# Packing Helices Against a Polar Strand Face with Basic Flanks

## The site and its chemical problem

The target is an Arm DNA-binding domain-containing protein from Pseudomonadota. The site offers few large greasy surfaces. Its strands present L29, H31, Y37 and V50 among polar neighbors such as S35, Q39 and S52. Loops add K16, P17 and N33, and a helix adds L82, K85 and R86. A binder must cover the hydrophobic spots, satisfy the polar groups between them, and manage the positive charge at the edges.

Target sequence: MRLTDIAVKNAKPSEKPTKISDGKGLYLLVHPNGSKYWQAAYRFDGKQKVYSIGTYPAVSLAEARTSLLEMKSLLASGIDPLQQKRL

The binder is a 90-residue helical minibinder. Its helix 2 and helix 3 face the target.

Starting binder sequence: SEEMRELRRLVRQVRRAIERGDVRRAARVHEEAMDLYFQMYAEMERERERARRRGMSEEARRRFKRVERQLLRLIDRLDRYRPMIARLAQ

The predicted pose of the binder on its target:
């Protein structure tokens, strides 16, 4: 159901970018070149958007989960997390 | 497309900033390029899914594959730049 540190470490690339969900909109995107990205899907102003948290292993699973909560806090306040990231 | 031209421009700016040793600019433009890439890839996926539901022609399928290949080449380049920027920052 939720990812473990071992599952993240052992995730293997395939021919296409693949998403492995951690739940609550957080997922690990495994790029065919082997790079692993933490992302969160969300909706803002009626549009589906993607927030980039960072790259594994520089950003751990626990750190990604913390970042997700920060992003959701901005959403609850009516602030687009992607736009805030750029300020 | 206009977005593809912008993404390519950002990727070139990252390379040039690395060449000049401008670590702060390289990191900033790299992040901007990454954000644009993921937005473009997500939009392409949504467009492809809509086309699939309507009945996708072979021509449309090839067009989506071409765009996808272009995007994947650019993100691969950006991923190669990341460790180079990290080394400059040391």
């Amino acid at each position: 159901m939720r990812l473990t540190d071992i599952a993240v470490k052992n995730a293997k690339p395939s021919e296409k970018p693949t998403k492995i969900s951690d739940g609550k909109g957080l997922y690990l995107l495994v790029h065919p070149n082997g790079s692993k990205y933490w992302q969160a899907a969300y909706r803002f102003d009626g549009k589906q958007k993607v927030y980039s948290i960072g790259t594994y292993p520089a950003v751990s699973l626990a750190e990604a989960r913390t970042s997700l909560l920060e992003m959701k806090s901005l959403l609850a306040s009516g602030i687009d997390p992607l736009q805030q990231k750029r300020l | 497309s206009e977005e593809m031209r912008e993404l390519r421009r950002l990727v070139r700016q990252v390379r040039r900033a690395i060449e000049r040793g401008d670590v702060r600019r390289a990191a900033r433009v790299h992040e901007e390029a990454m954000d644009l890439y993921f937005q473009m890839y997500a939009e392409m996926e949504r467009e492809r899914e809509r086309a699939r539901r309507r009945g996708m022609s072979e021509e449309a399928r090839r067009r989506f594959k071409r765009v996808e290949r272009q995007l994947l080449r650019l993100i691969d380049r950006l991923d190669r730049y990341r460790p180079m920027i990290a080394r400059l920052a040391q």

In the starting model, binder F38 packs on the target's L29, Y37 and Q39, E31 forms a salt bridge with K85, and D79 hydrogen-bonds to N33, S35 and Y37. All structures here are computed, and each reported effect rests on how a structure prediction model rates the interface, not on a measurement. Each design is compared with the parent, the best design so far.

## Helix 2 and helix 3 over H31, K85 and P17

The first design combines two changes, Y37F in helix 2 and L72F in helix 3. It is a poorer predicted binder, so the parent stays. In the parent, L72 packs on the target's P17 and H31, while Y37 only grazes H31. The variant's interface is not modelled confidently, so its new contacts cannot be read. The larger ring at 72 may fit less well, but the loss cannot be assigned to either change.

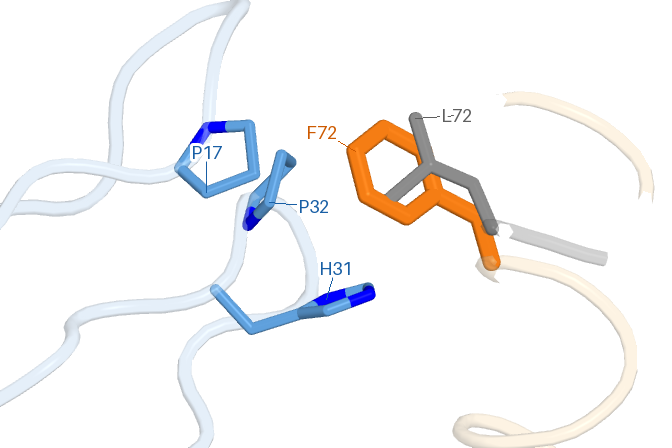
L72F with the old side chain in gray, the new one in orange, and the target's P17, H31 and P32 in blue. In every panel, a dashed line is a polar contact in that particular model; the description keeps to bonds found in a majority of the models.

The next design makes one change, E31Y, in helix 2. It is predicted to impair binding, and the parent is kept. E31 packs on the target's K85 and pairs with its charge. Tyrosine carries no negative charge to replace that pairing, a likely reason for the loss, although the model gives no reliable placement for the new ring.

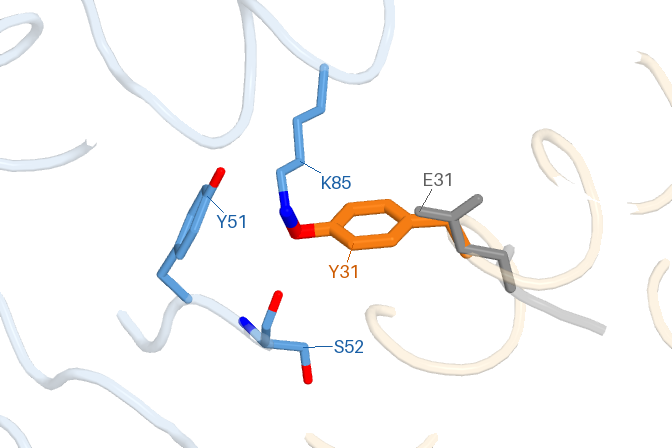
E31Y beside the target's Y51, S52 and K85.

Three changes come together next: Y41I and E45I in helix 2, and R82D in helix 3. Predicted binding is strongly reduced, and the parent stands. Y41 packs on the target's P17 and R82 on its T55, whereas E45 has no lasting contact. The new interface is too uncertain to interpret, and the three effects cannot be separated. Losing the aromatic ring over P17 is one plausible contributor.

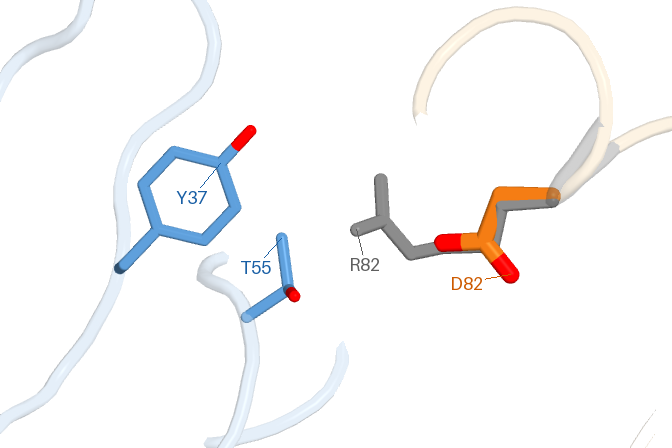
R82D near the target's Y37 and T55, with the variant laid onto the earlier design's pose.

Y41H tests position 41 alone. This design is also a poorer predicted binder and is not carried forward. Histidine keeps a ring but is smaller and more polar than tyrosine, so it probably covers the target's P17 less well. Its actual placement remains unclear in the model.

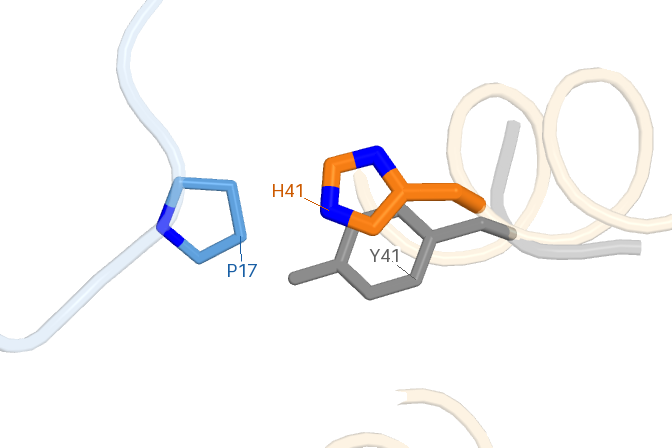
Y41H at the target's P17.

E31K and Y41F are then made together. Predicted binding is reduced, and the parent remains. Lysine at 31 puts a positive charge where the parent's glutamate pairs with the target's K85, so repulsion is a reasonable inference. Phenylalanine keeps the ring at 41 but drops the hydroxyl. Its own effect is hidden by the paired change, and neither new contact is modelled with confidence.

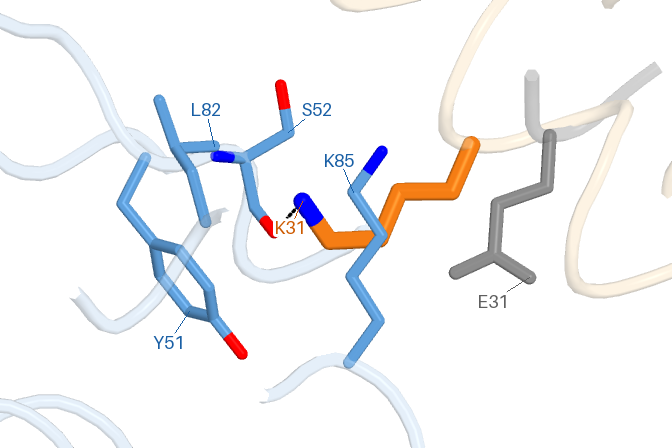
E31K near the target's Y51, S52, L82 and K85.

## The V50 strand and the outer part of helix 2

Q39N, a single change in helix 2, is predicted to improve binding by a large margin and becomes the new parent. The original glutamine packs on the target's L82. The asparagine instead packs on V50, and its side chain hydrogen-bonds to V50's backbone. D35 also gains hydrogen bonds to S52, through both its side chain and its backbone. The shorter amide probably suits this polar strand better, since it adds a hydrogen bond without needing more bulk.

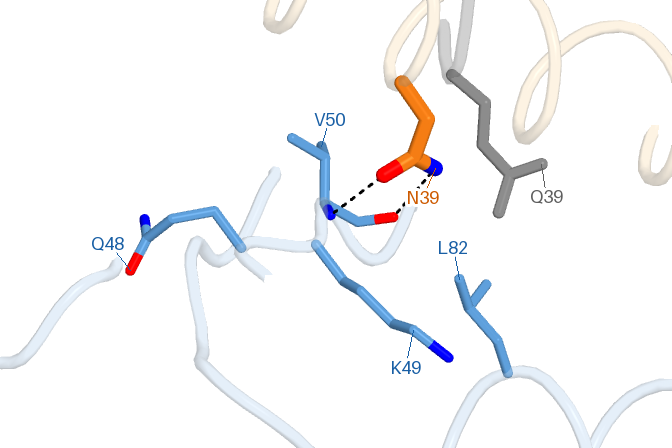
Q39N among the target's Q48, K49, V50 and L82.

The next design carries M44L and R52E in helix 2 with P83R in helix 3. Predicted binding is essentially unchanged, and the parent is retained. M44 and P83 have no lasting target contact in the parent. R52 lies near the target's K16, with like charge, and glutamate removes that clash without forming a steady contact of its own. R83 only brushes S35. Changes this far out would be expected to matter little.

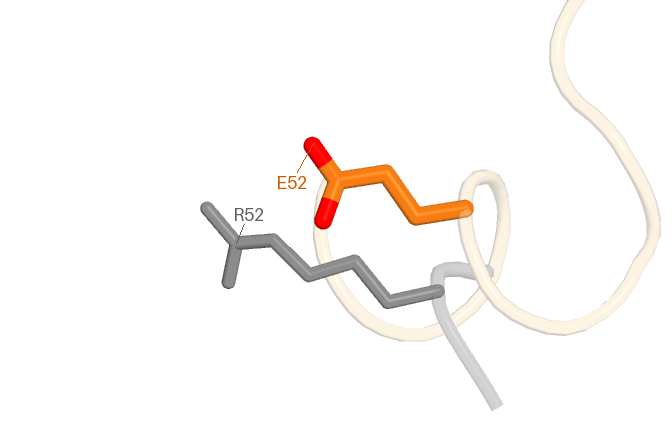
R52E, with no target residue close enough to be drawn.

## Helix 3 over H31

I18V in helix 1 and I75A in helix 3 come together. The pair is a better predicted binder and becomes the parent. Residue 18 does not touch the target before or after. I75 packs on the target's H31 and Y37, while alanine barely reaches H31. Binder Y37 now packs on H31, R46 hydrogen-bonds to the backbone of Q48, and E68 packs on K16. D35 loses its hydrogen bonds to S52, and D76 loses one to N33. A smaller residue at 75 may leave room for a better arrangement around H31, though the two changes were not separated.

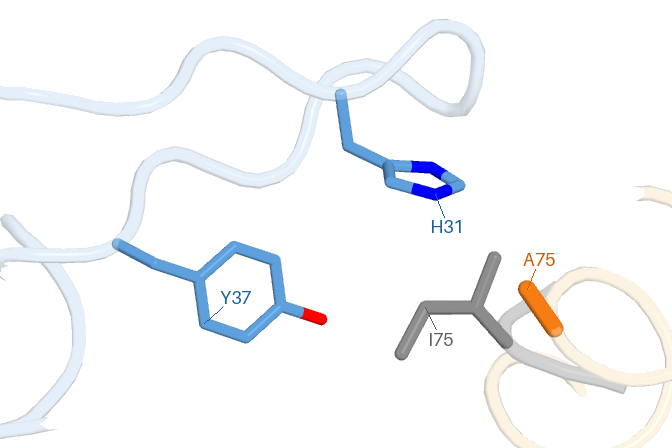
I75A near the target's H31 and Y37.

A51E in helix 2 is now joined by A75I, which restores the isoleucine. This design is predicted to impair binding, so the parent keeps alanine. I75 again packs on the target's H31 and Y37, and the hydrogen bonds from D35 to S52 and from D76 to N33 return. Binder Y37 loses its contacts with H31, and E68 no longer packs on K16. Residue 51 has no steady contact either way. More hydrogen bonds do not bring a better prediction here, and bulk at 75 seems to be unwelcome.

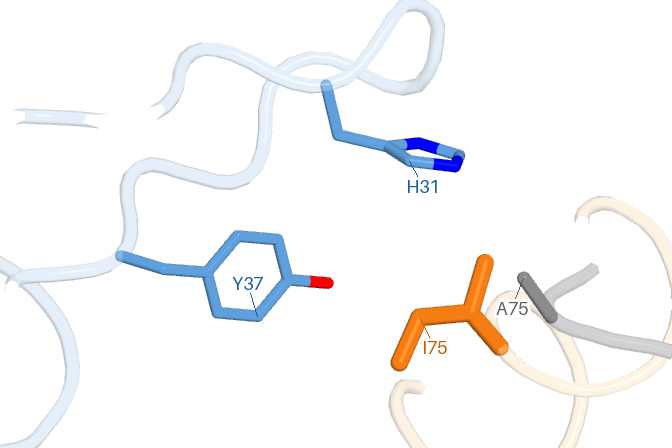
A75I against the target's H31 and Y37.

E68K and A75M, both in helix 3, form the next design. Predicted binding is again reduced, and the parent holds. E68 forms a salt bridge with the target's K16, and lysine replaces that attraction with like charges. M75 packs on H31 and Y37, much as isoleucine did, while L72 loses its packing on P17. Repulsion at K16 is a likely cost, but the design cannot apportion the loss.

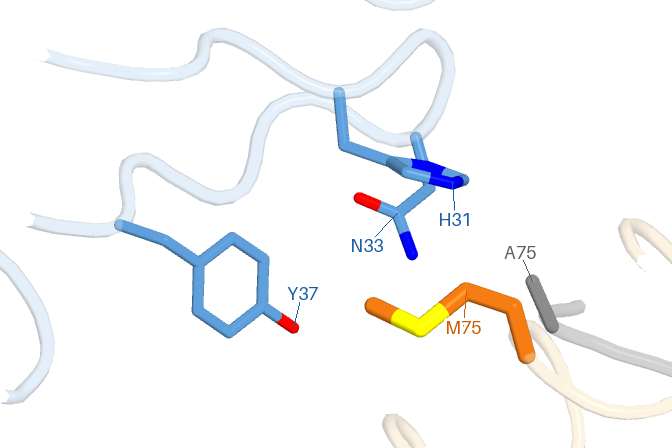
A75M near the target's H31, N33 and Y37.

M40L stands alone, in helix 2. Predicted binding is about the same, and the parent is kept. Neither side chain touches the target steadily. The hydrogen bond from R46 to the backbone of Q48 disappears without a visible penalty, so that contact does not appear decisive.

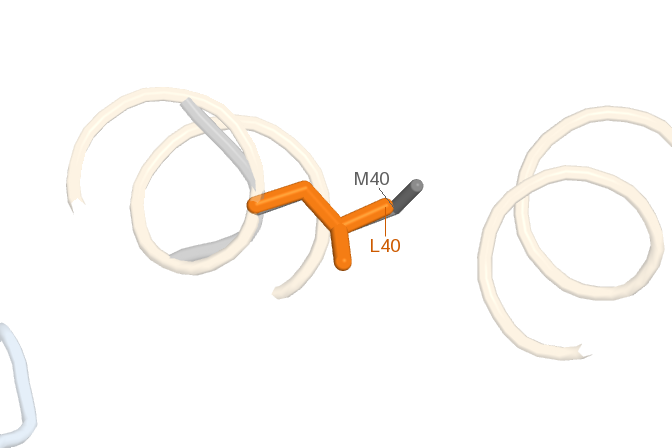
M40L, with no target residue close enough to be drawn.

## The acidic positions facing K85 and K16

D35T, R46L and R48H are made together in helix 2. The result is a poorer predicted binder, and the parent stays. D35 packs on the target's L82 and pairs with K85, while threonine only grazes L82 and has no charge to offer. L46 still packs on Q48 but loses the hydrogen bond to its backbone. H48 removes a like charge near K16. The lost charge at 35 is a plausible cause, not an isolated one.

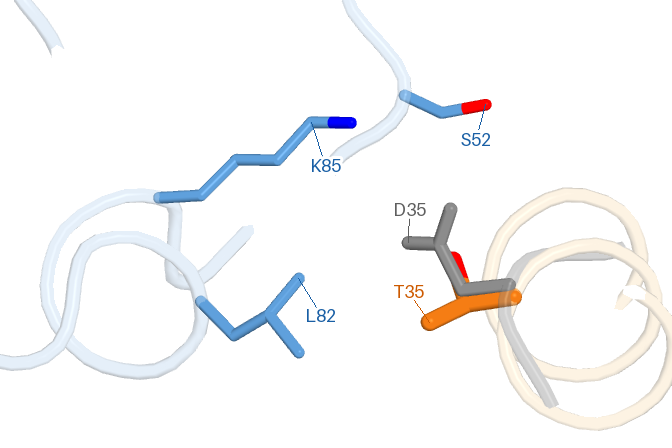
D35T near the target's S52, L82 and K85.

D35Y and Y37I follow as a pair. They are predicted to impair binding severely, and the parent is unchanged. The parent's D35 pairs with K85, and its Y37 packs on and hydrogen-bonds to the target's H31. Neither replacement can keep the same polar interaction, which may explain the loss. The new interface is not modelled confidently, and the two effects remain entangled.

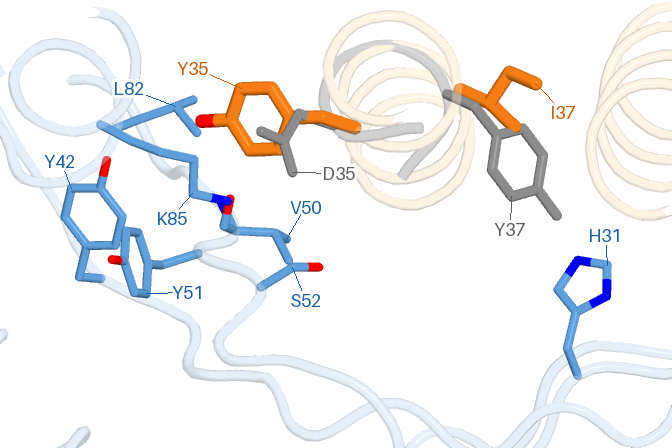
D35Y and Y37I near the target's H31, Y42, V50, Y51, S52, L82 and K85, with the variant laid onto the earlier design's pose.

Y41D in helix 2 is combined with E68D and L72M in helix 3. Predicted binding falls sharply, and the parent remains. D41 loses the packing on P17. D68, one carbon shorter than glutamate, no longer reaches K16 steadily, and M72 shifts from P17 to H31 and P32. Poorer cover of P17 is a reasonable inference, with no single change to blame.

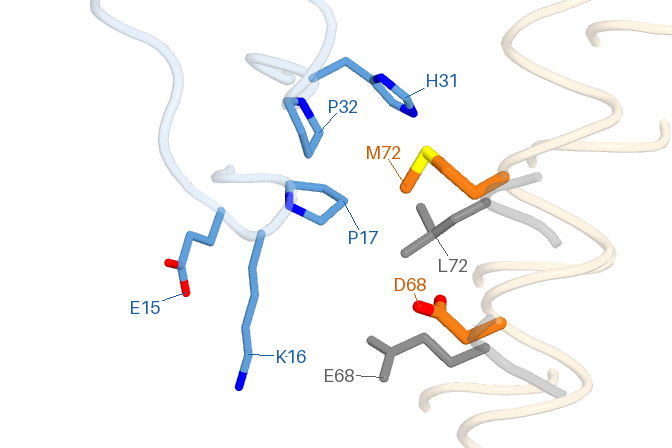
L72M and E68D near the target's E15, K16, P17, H31 and P32.

Y41E, A42Q and E68W are tried together. This is a much poorer predicted binder, and the parent is retained. E41 only brushes P17 and H31, and W68 loses the salt bridge with K16. Q42 packs on V50, and D35 regains hydrogen bonds to S52, yet these gains do not rescue the prediction. Loss of the ring at 41 and the charge at 68 may both contribute.

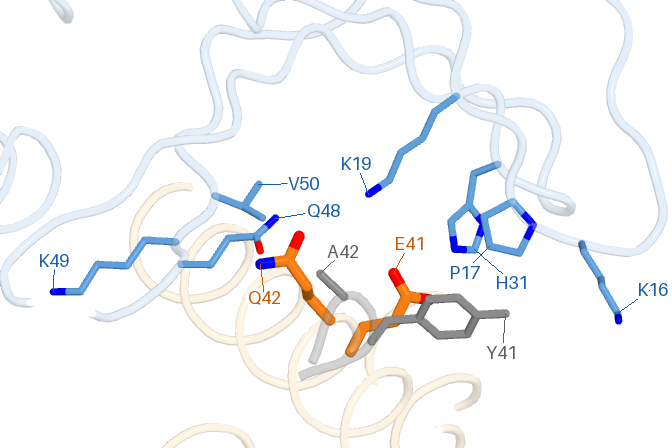
A42Q and Y41E near the target's K16, P17, K19, H31, Q48, K49 and V50.

R52E is then tested alone. Predicted binding is unchanged to any useful degree, and the parent keeps arginine. Neither side chain has a steady target contact, which fits the flat result despite the reversal of charge.

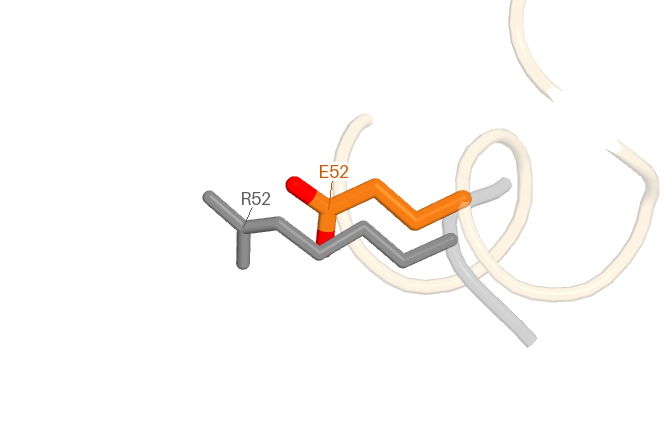
R52E, with no target residue close enough to be drawn.

## The F38 contact and the N33 loop

E31R and F38A in helix 2 are combined with L72I in helix 3. Predicted binding is reduced, and the parent stands. R31 loses the salt bridge with K85. F38 spans the target's L29, Y37 and Q39, whereas A38 packs only on V50. I72 still packs on P17. The much smaller side chain at 38 probably leaves hydrophobic surface uncovered, but its share of the loss is not isolated.

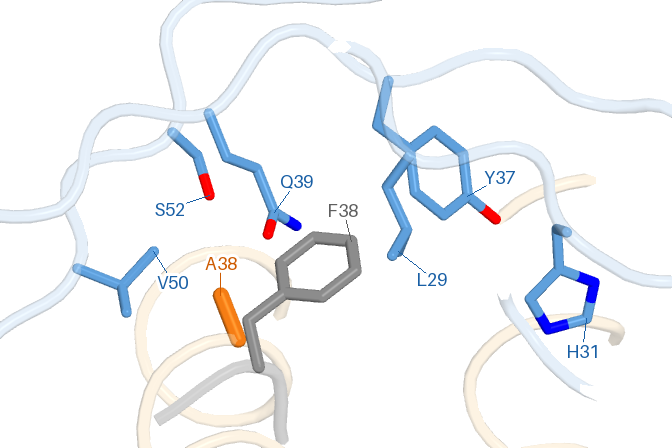
F38A near the target's L29, H31, Y37, Q39, V50 and S52.

M44L in helix 2 is joined by D79K and P83R in helix 3. The design is predicted to improve binding and becomes the parent. D79 hydrogen-bonds to the target's N33 and S35. K79 keeps the bond to S35, packs on N33 and hydrogen-bonds to N33's backbone. Residues 44 and 83 make no steady contact. Because M44L and P83R left the prediction flat when combined earlier with R52E, D79K is the likelier source of the gain, though it was not tested alone.

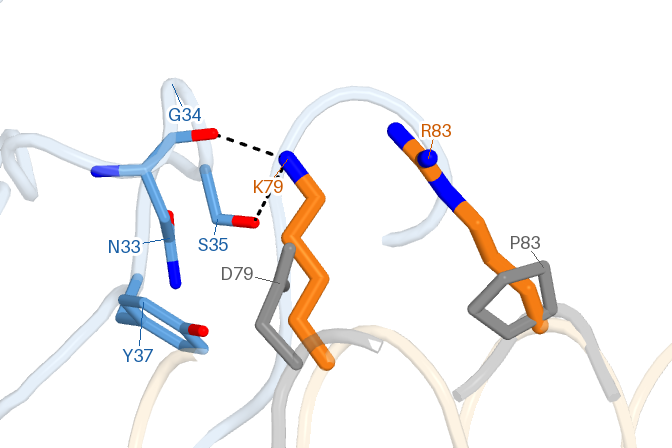
D79K and P83R near the target's N33, G34, S35 and Y37.

This last parent is the overall best, predicted to bind far better than the starting design. It carries I18V, Q39N, M44L, I75A, D79K and P83R.

Final binder sequence: SEEMRELRRLVRQVRRAVERGDVRRAARVHEEAMDLYFNMYAELERERERARRRGMSEEARRRFKRVERQLLRLADRLKRYRRMIARLAQ

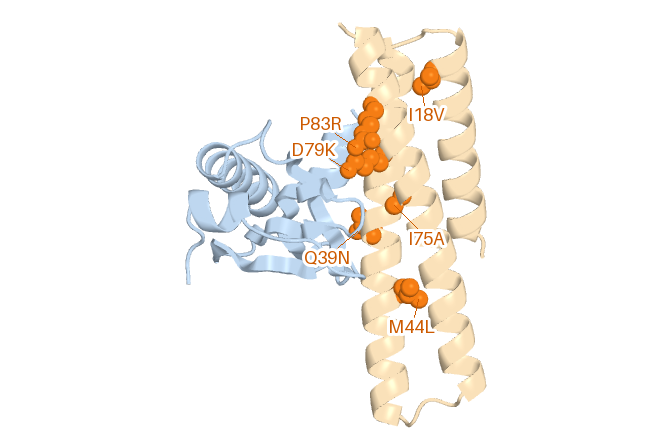
The whole final complex, with the target in pale blue, the binder in pale orange, and side chains that differ from the start as orange spheres.

## What this target asks of a binder

The predictions favor negative charge facing the basic flanks. Glutamate at 31 has the clearest support: tyrosine alone is worse, and lysine and arginine do no better in combinations. Aspartate at 35 and glutamate at 68 look similarly useful opposite K85 and K16, but their replacements were always tested with other changes.

Over P17, the predictions favor tyrosine at 41. Histidine alone is worse, and every other replacement belongs to a worse combination. Leucine at 72, phenylalanine at 38 and tyrosine at 37 are also best kept, with less certainty about each one's share.

Asparagine at 39 is the best-isolated gain, pairing a short polar side chain with V50's backbone. Alanine at 75 is favored over isoleucine and methionine, and lysine at 79 appears to suit the N33 loop, both with the doubt that comes from combined changes. Positions 40 and 52 tolerate the substitutions tested.

What to avoid is positive charge facing K85 or K16, bulk at 75, and loss of the ring over P17. Counting hydrogen bonds is also a poor guide, since several designs gain them and still fare worse.